# Design review: a nanobody against a bacterial DUF2007 domain

## The starting design and how it sat

The target is a DUF2007 domain-containing protein from bacteria, possibly one domain of a longer chain. Every structure and every verdict on binding below was computed; none was measured.

The target sequence: MDNREVMLIDSIDKAKKDRLEKLLLKNNISYFERSKGDHGFFSKSSNRKYSIYVHIDSLERAKSILEEM

The binder is a nanobody of 125 residues, numbered sequentially along the chain.

The starting sequence: QVQLQESGGGLVQAGGSLRLSCAASGRTLFLQVMGWFRQAPGKEREFVATINVNSGSAYYTDSVKGRFTISRDNAKNTVYLQMNSLKPDDTAVYYCAANYVYSGAGPGDENYRYWGQGTQVTVSS

Modelled complex:
Amino acid sequence: MDNREVMLIDSIDKAKKDRLEKLLLKNNISYFERSKGDHGFFSKSSNRKYSIYVHIDSLERAKSILEEM
Amino acid sequence: QVQLQESGGGLVQAGGSLRLSCAASGRTLFLQVMGWFRQAPGKEREFVATINVNSGSAYYTDSVKGRFTISRDNAKNTVYLQMNSLKPDDTAVYYCAANYVYSGAGPGDENYRYWGQGTQVTVSS
């Protein structure tokens, strides 16, 4: 399989996710996110964690973005 | 891009405790993993412990399980290694290591791009 998406980063909160997605879009890198977690039974705040995936051909460019911040 | 500074090493008697610290500075926003390795004179550097700084999940080499605890203070970009029940065999230079690695990173040192200068831990018998 020559064309697949791979995980760039795991288990980040919404603030980091939003920041990273802006950077990926600014650099013309396509991505998708997965999310998991509860909205906390006794809390209004979300406990969701996010993982960001990119195409394998974009992985090294995307890693460079992580290193710049 | 990331600088790591260890502290907390020293001389301690067998059975004693030390807490090592590693402060990360520079471009730390998207660091995912930090960990500890150690190297005794004449031996290969070996993995000790690692923590996913986002999830808090930790992994340890077998010889330190139950004695060492890795933890992180997110506000300070610092990880700690609490070392209890120290043995002379724990004597080594301890190195902090870090990377922007995602899931699937193993304990091998090839998974860590950034390294500190090391801190000496000496456990006397």

In its modelled pose, CDR1 did much of the work. The side chain of Arg27 hydrogen-bonded to the backbone of target Glu68, and Leu29 made backbone hydrogen bonds to Lys16 and Met69. Phe30 lay against Ile9, Lys16, Leu20, Leu66 and Met69, while Gln32 touched Ile9. From CDR2, Asn54 reached the backbone of Asp10, the side chain of Lys16 and the surface of Ser11. CDR3 supplied Tyr100, against Leu66 and Glu67, and Arg113, in a salt bridge with Glu67.

The target surface is therefore mixed: greasy leucines, the exposed backbone of a strand (residues 7 to 12), basic Lys16 and Lys63, and an acidic pair, Glu67 and Glu68.

## CDR3 tyrosines and the start of CDR1

The first step made two swaps in CDR3, Y102R and Y114F. Together they were predicted to weaken binding, so the starting design remained the parent sequence. Tyr102 had no steady target contact and Tyr114 only grazed Glu67. The variant's pose was too uncertain to read new contacts from, so the contacts don't explain the loss or divide it between the swaps.

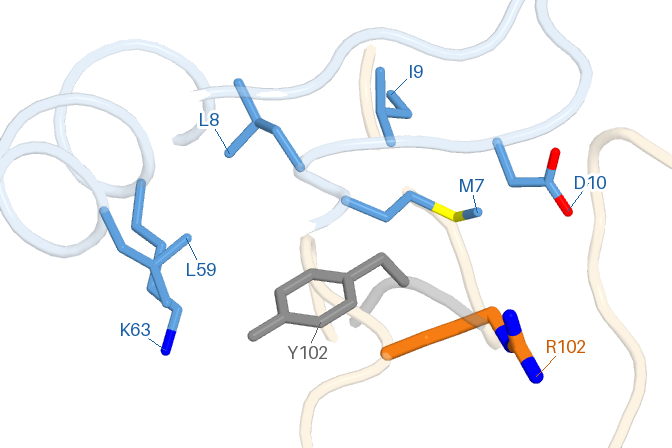
Y102R near target residues Met7, Leu8, Asp10 and Lys63, with the old side chain in gray, the new one in orange and the target in blue. Each close-up shows one of several predicted models, with close polar atoms joined by dashes; the text follows the consensus of the predictions, so the two can differ.

The next step was a single swap in CDR1, R27S. It was predicted to strengthen binding and became the parent sequence. Arg27 had hydrogen-bonded to the backbone of Glu68 and lain against Glu68 and Met69; Ser27 bonded to the backbone of Glu67 instead and kept Met69. Losing a positive charge beside two glutamates would not obviously help, and the contacts leave the gain unexplained.

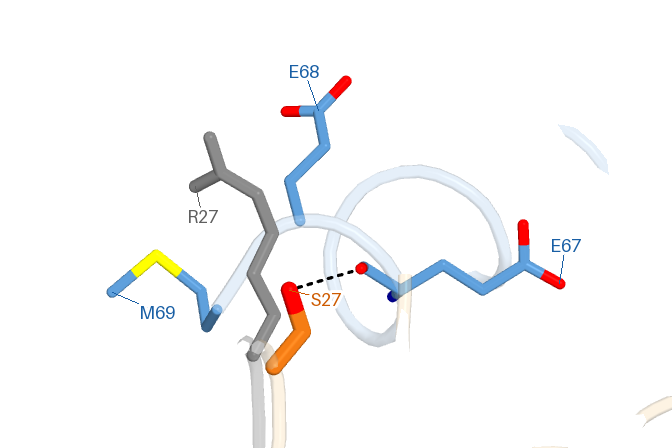
R27S beside target residues Glu67, Glu68 and Met69.

## CDR2 along the strand

Two neighboring swaps in CDR2 followed, N54S and S55L. The pair was far inferior by the score, and the parent sequence stood. Asn54 had hydrogen-bonded to the backbone of Asp10 and rested on Ser11, while Ser55 made only slight contact with Ser11. The model did not settle on a reliable pose for the variant. Serine's shorter side chain may have failed to replace asparagine's reach, but the leucine next door could equally have done the harm.

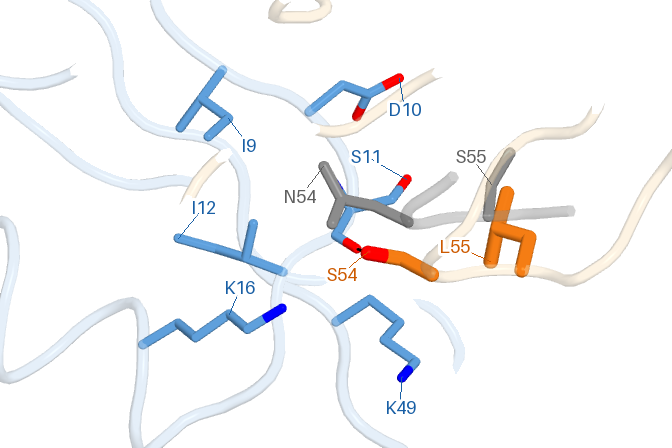
N54S and S55L near target residues Asp10, Ser11, Ile12 and Lys16.

## CDR3 and CDR1 against the helices

This step paired V101W with R113K, both in CDR3. The combination was superior by the score and was carried forward. Val101 had touched only Lys63, whereas Trp101 covered Leu8, Leu59 and Lys63. Lys113 kept the salt bridge with Glu67, and Phe30 gained contact with Leu23. The larger, aromatic surface at 101 probably helped, though the two swaps were not tested apart.

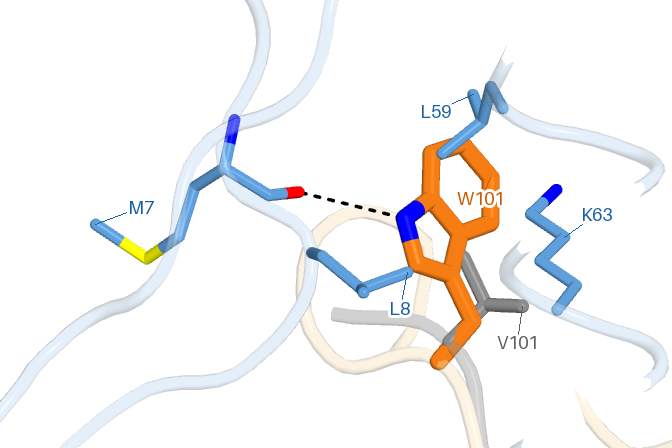
V101W over target residues Met7, Leu8, Leu59 and Lys63.

L29Y in CDR1 came next, together with P107S in CDR3. Binding was again predicted to strengthen, and both swaps entered the parent sequence. Tyr29 kept the backbone hydrogen bonds to Lys16 and Met69 and added contact with Arg19. Residue 107 met nothing steady on the target before or after. Elsewhere, Phe30 lost Ile9, Asn54 lost its bond to Lys16, and Tyr114 lost one to Glu67. The broader tyrosine side chain is a plausible source of the gain, but P107S cannot be ruled out.

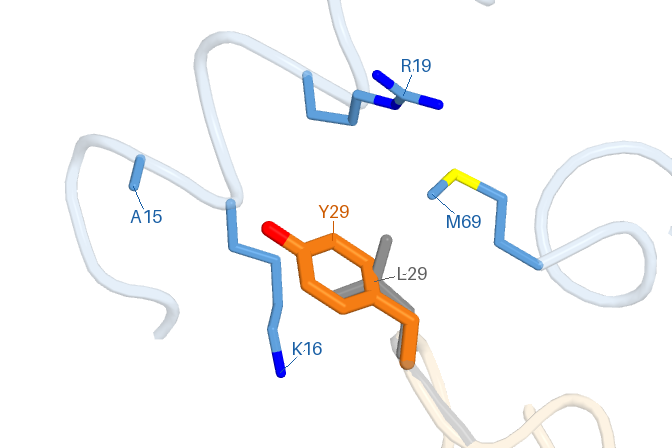
L29Y beside target residues Ala15, Lys16, Arg19 and Met69.

## The CDR3 tip and Gln32

A lone swap, A105S, was tried at the CDR3 tip. It scored about level with the parent sequence, which was kept. Neither alanine nor serine had a steady contact with the target, which fits the lack of effect.

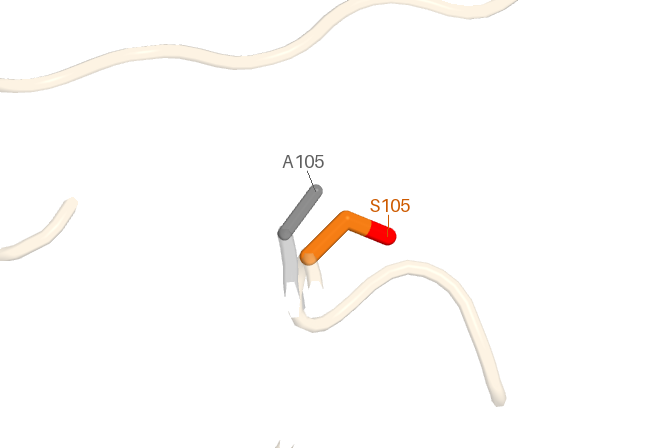
A105S in CDR3, with no target residue close enough to be drawn.

Q32G in CDR1 was then combined with G106P in CDR3. The result was far inferior by the score, and the parent sequence was unchanged. Gln32 by now hydrogen-bonded to the backbone of both Leu8 and Asp10 and lay against Ile9; Gly32 held none of this. Trp101 also lost its bond to the backbone of Met7 and its contact with Leu8. Glycine has no side chain to make such bonds, a likely reason for the loss, although G106P, itself away from the target, might have contributed.

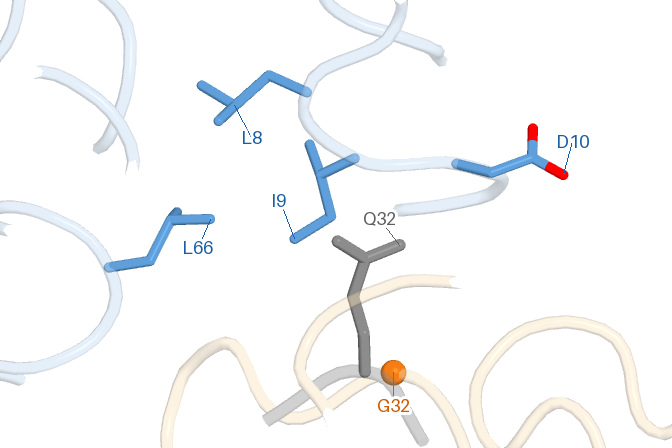
Q32G near target residues Leu8, Ile9, Asp10 and Leu66.

## The CDR1 hydrophobic center

Two CDR1 swaps, T28S and F30G, were made together. They were predicted to weaken binding severely and were not kept. Phe30 had covered Lys16, Leu20, Leu23, Leu66 and Met69, but Gly30 made only faint contact with Leu66 and Met69. The backbone pairing of residue 28 with Met69 also vanished, as did that of Tyr29. Removing a large hydrophobic side chain from among leucines is the likelier cause, though the pair does not prove it.

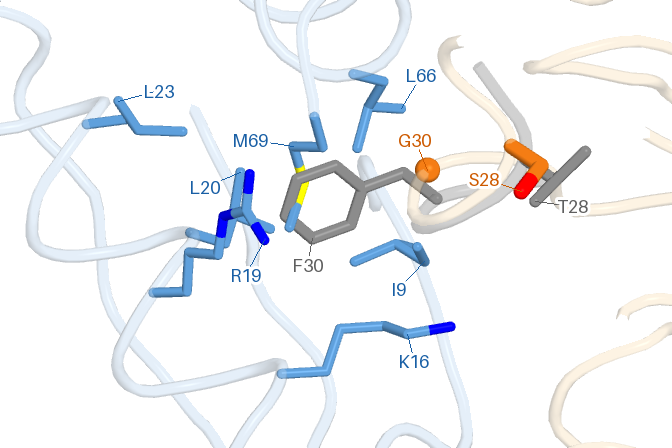
F30G and T28S near target residues Lys16, Leu20, Leu23, Leu66 and Met69.

## Trp101 and its surroundings

Lysine was placed at two CDR3 positions, W101K and Y114K. The double swap was far inferior by the score and was dropped. Trp101 had hydrogen-bonded to the backbone of Met7 and covered Leu8, Leu59 and Lys63; Tyr114 merely brushed Glu67. No trustworthy pose emerged for the variant. A positive charge at 101 would sit poorly beside leucines and Lys63, which may account for some of the loss.

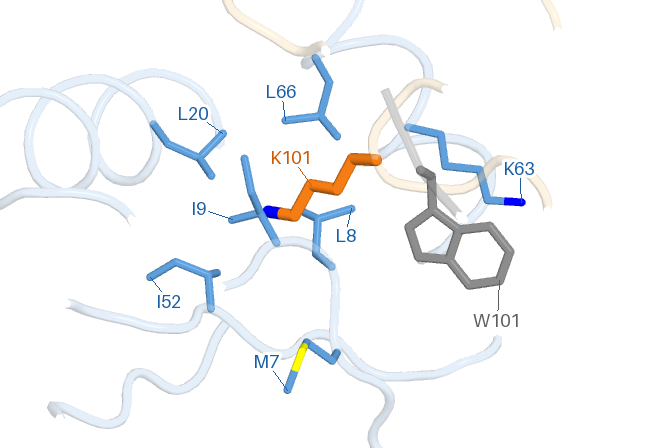
W101K, laid onto the earlier design's pose, near target residues Met7, Leu8, Ile9 and Lys63.

In CDR2, A58T was tested alone. By the score it was neither clearly better nor clearly worse, and the parent sequence stayed. Position 58 had no steady target contact with either residue.

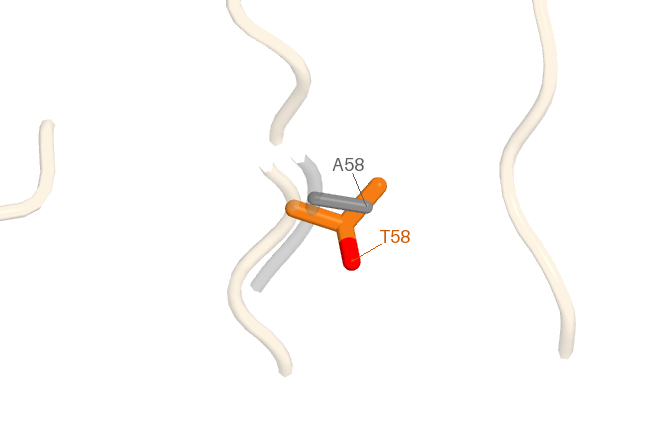
A58T in CDR2, with no target residue close enough to be drawn.

The next pair was T28F in CDR1 and W101V in CDR3. It was inferior by the score, so neither swap was adopted. Val101 retained Lys63 but lost Leu8, Leu59 and the bond to the backbone of Met7. Phe28 only skimmed Met69, without the backbone pairing that Thr28 had made. Valine's smaller surface offers a reasonable explanation, shared with whatever T28F cost.

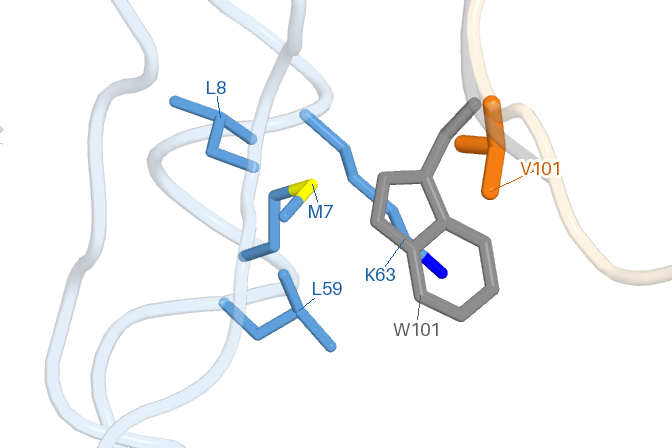
W101V near target residues Met7, Leu8, Leu59 and Lys63.

Leucine then went into both loops, as Q32L and W101L. Binding was predicted to weaken greatly, and the parent sequence held. Leu32 touched Asp10 but made no hydrogen bonds to the strand, and Leu101 kept Leu8 and Lys63 while losing Leu59 and the backbone of Met7. Leucine's side chain cannot hydrogen-bond, which would hurt at both positions.

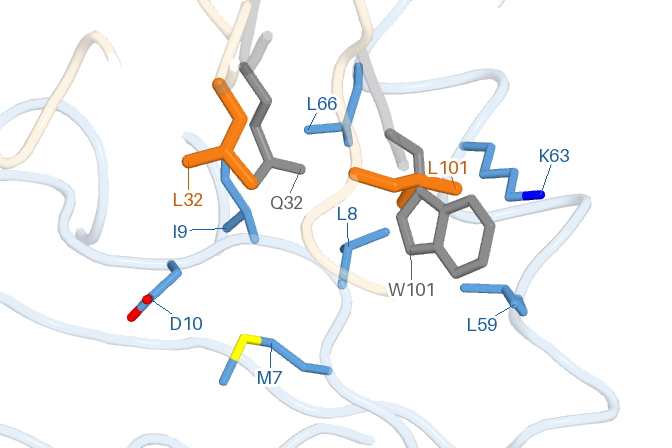
W101L and Q32L near target residues Met7, Leu8, Asp10, Leu59 and Lys63.

## Charge at the edges, and the strand again

Y29R in CDR1 was joined by K113S in CDR3. The pair was far inferior by the score and was rejected. Tyr29 had sat against Lys16, Arg19 and Met69, and Lys113 had held the salt bridge with Glu67. The variant's pose was unreliable, but arginine would face two like charges and serine cannot form a salt bridge, so either swap could have hurt.

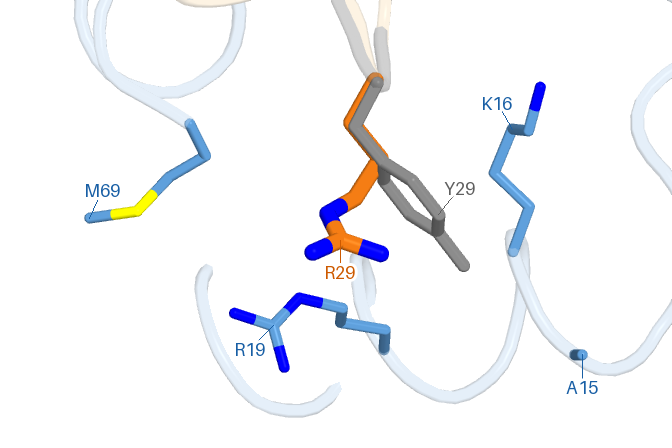
Y29R near target residues Ala15, Lys16, Arg19 and Met69.

D109E, a swap within CDR3 that preserved the negative charge, was tried alone. It scored much the same as the parent sequence, which was retained. Neither side chain had a steady target contact.

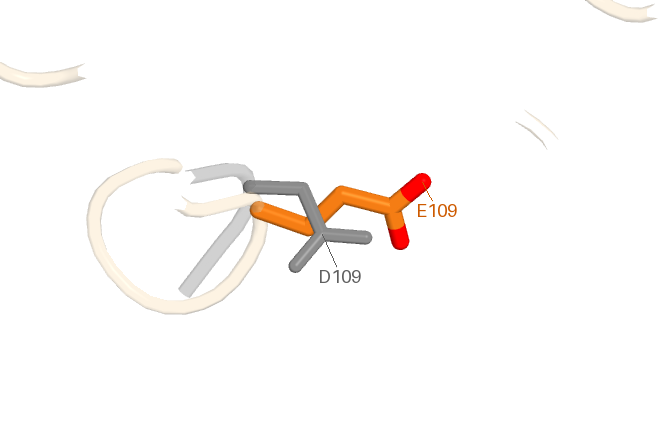
D109E in CDR3, with no target residue close enough to be drawn.

S27R restored the original CDR1 arginine, alongside Y100Q in CDR3. Together they were predicted to weaken binding, and the parent sequence remained. Arg27 regained the backbone of Glu68, and Gln100 still touched Leu66 and Glu67, as Tyr100 had. However, Phe30 lost Lys16, and Gln32 lost its bond to the backbone of Leu8. The contacts do not show which swap was responsible.

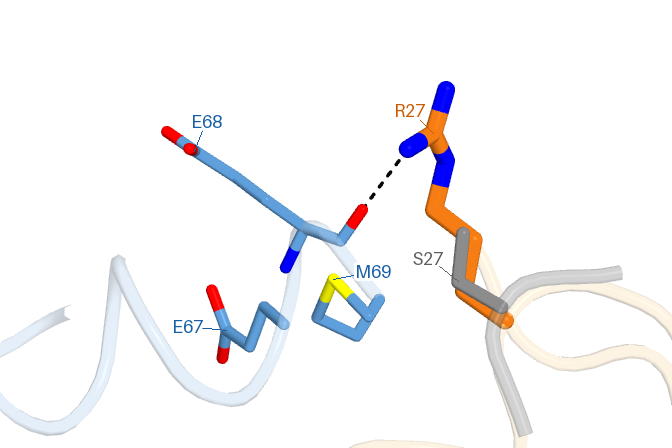
S27R beside target residues Glu67, Glu68 and Met69.

N52R in CDR2 was paired with W101Q in CDR3. This was far inferior by the score and went no further. Asn52 had barely met Asp10, and Arg52 found no steady contact. Gln101 bonded to the backbone of Leu8 and touched Lys63, but lost Leu59 and its hold on the side of Leu8. A polar side chain is a weak substitute for an aromatic one among leucines, which may explain part of the drop.

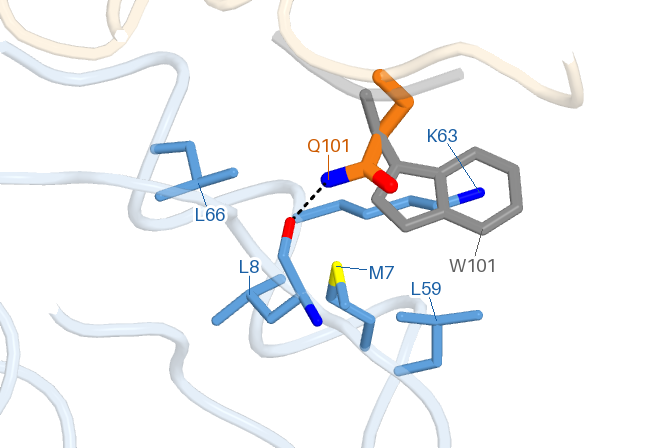
W101Q near target residues Met7, Leu8, Leu59 and Lys63.

Q32G was also made by itself. Alone, it was still far inferior by the score, and the parent sequence stood. The bonds to the backbone of Leu8 and Asp10 disappeared with the side chain, as did Asn54's bond to Asp10 and Trp101's to Met7. New contacts by Gln1, Ser27 and Phe30 did not compensate. Here the predicted loss belongs to position 32 alone.

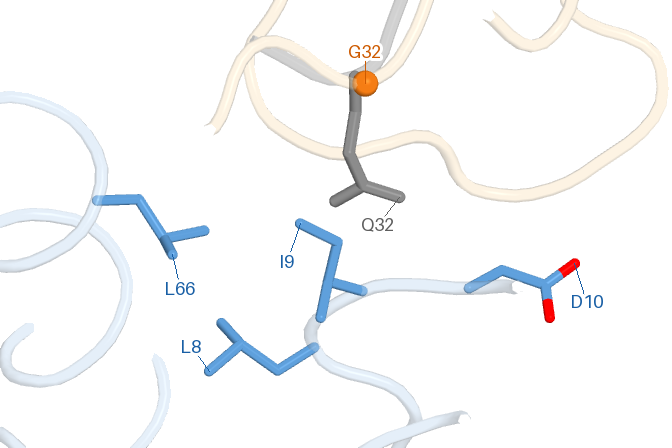
Q32G near target residues Leu8, Ile9, Asp10 and Leu66.

## The resulting design

The best design was the parent sequence reached with L29Y and P107S. It carried R27S, L29Y, V101W, P107S and R113K, was far superior to the start by the score, and had a confidently predicted interface.

The final sequence: QVQLQESGGGLVQAGGSLRLSCAASGSTYFLQVMGWFRQAPGKEREFVATINVNSGSAYYTDSVKGRFTISRDNAKNTVYLQMNSLKPDDTAVYYCAANYWYSGAGSGDENYKYWGQGTQVTVSS

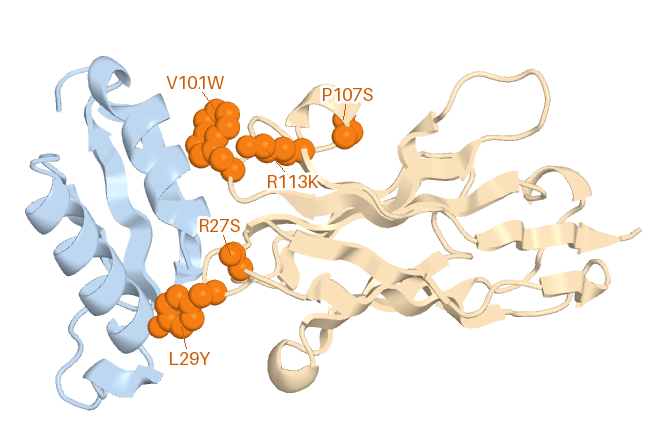
The whole final complex, with the target in pale blue, the binder in pale orange and the side chains that differ from the start as orange spheres.

## What this target wants from a binder

The predictions favor a polar side chain at 32 that can hydrogen-bond to the strand backbone at Leu8 and Asp10. Glycine failed there even alone, and leucine failed in a pair. Asn54 appears to play a similar part at Asp10, though its only test was shared with S55L.

At 101 they favor tryptophan, which combines a broad aromatic surface for Leu8, Leu59 and Lys63 with a hydrogen bond to the backbone of Met7. Valine, leucine, glutamine and lysine all fared worse, but always with a second swap present. Phe30 seems to fill the same need among Leu20, Leu23 and Leu66, and glycine there is best avoided.

At 29, tyrosine looks better than leucine, and arginine looks risky beside Lys16 and Arg19; both readings come from pairs. At 113, a basic residue suits Glu67: arginine and lysine each formed the salt bridge, while serine appeared only in a failed pair. At 27, serine was favored over arginine when tested alone, despite the nearby glutamates, a reminder that adding charge contacts does not guarantee a better prediction.

Positions 58, 105 and 109 lay away from the target, and the single swaps tried there changed little. Effort is better spent on the strand backbone and the leucines.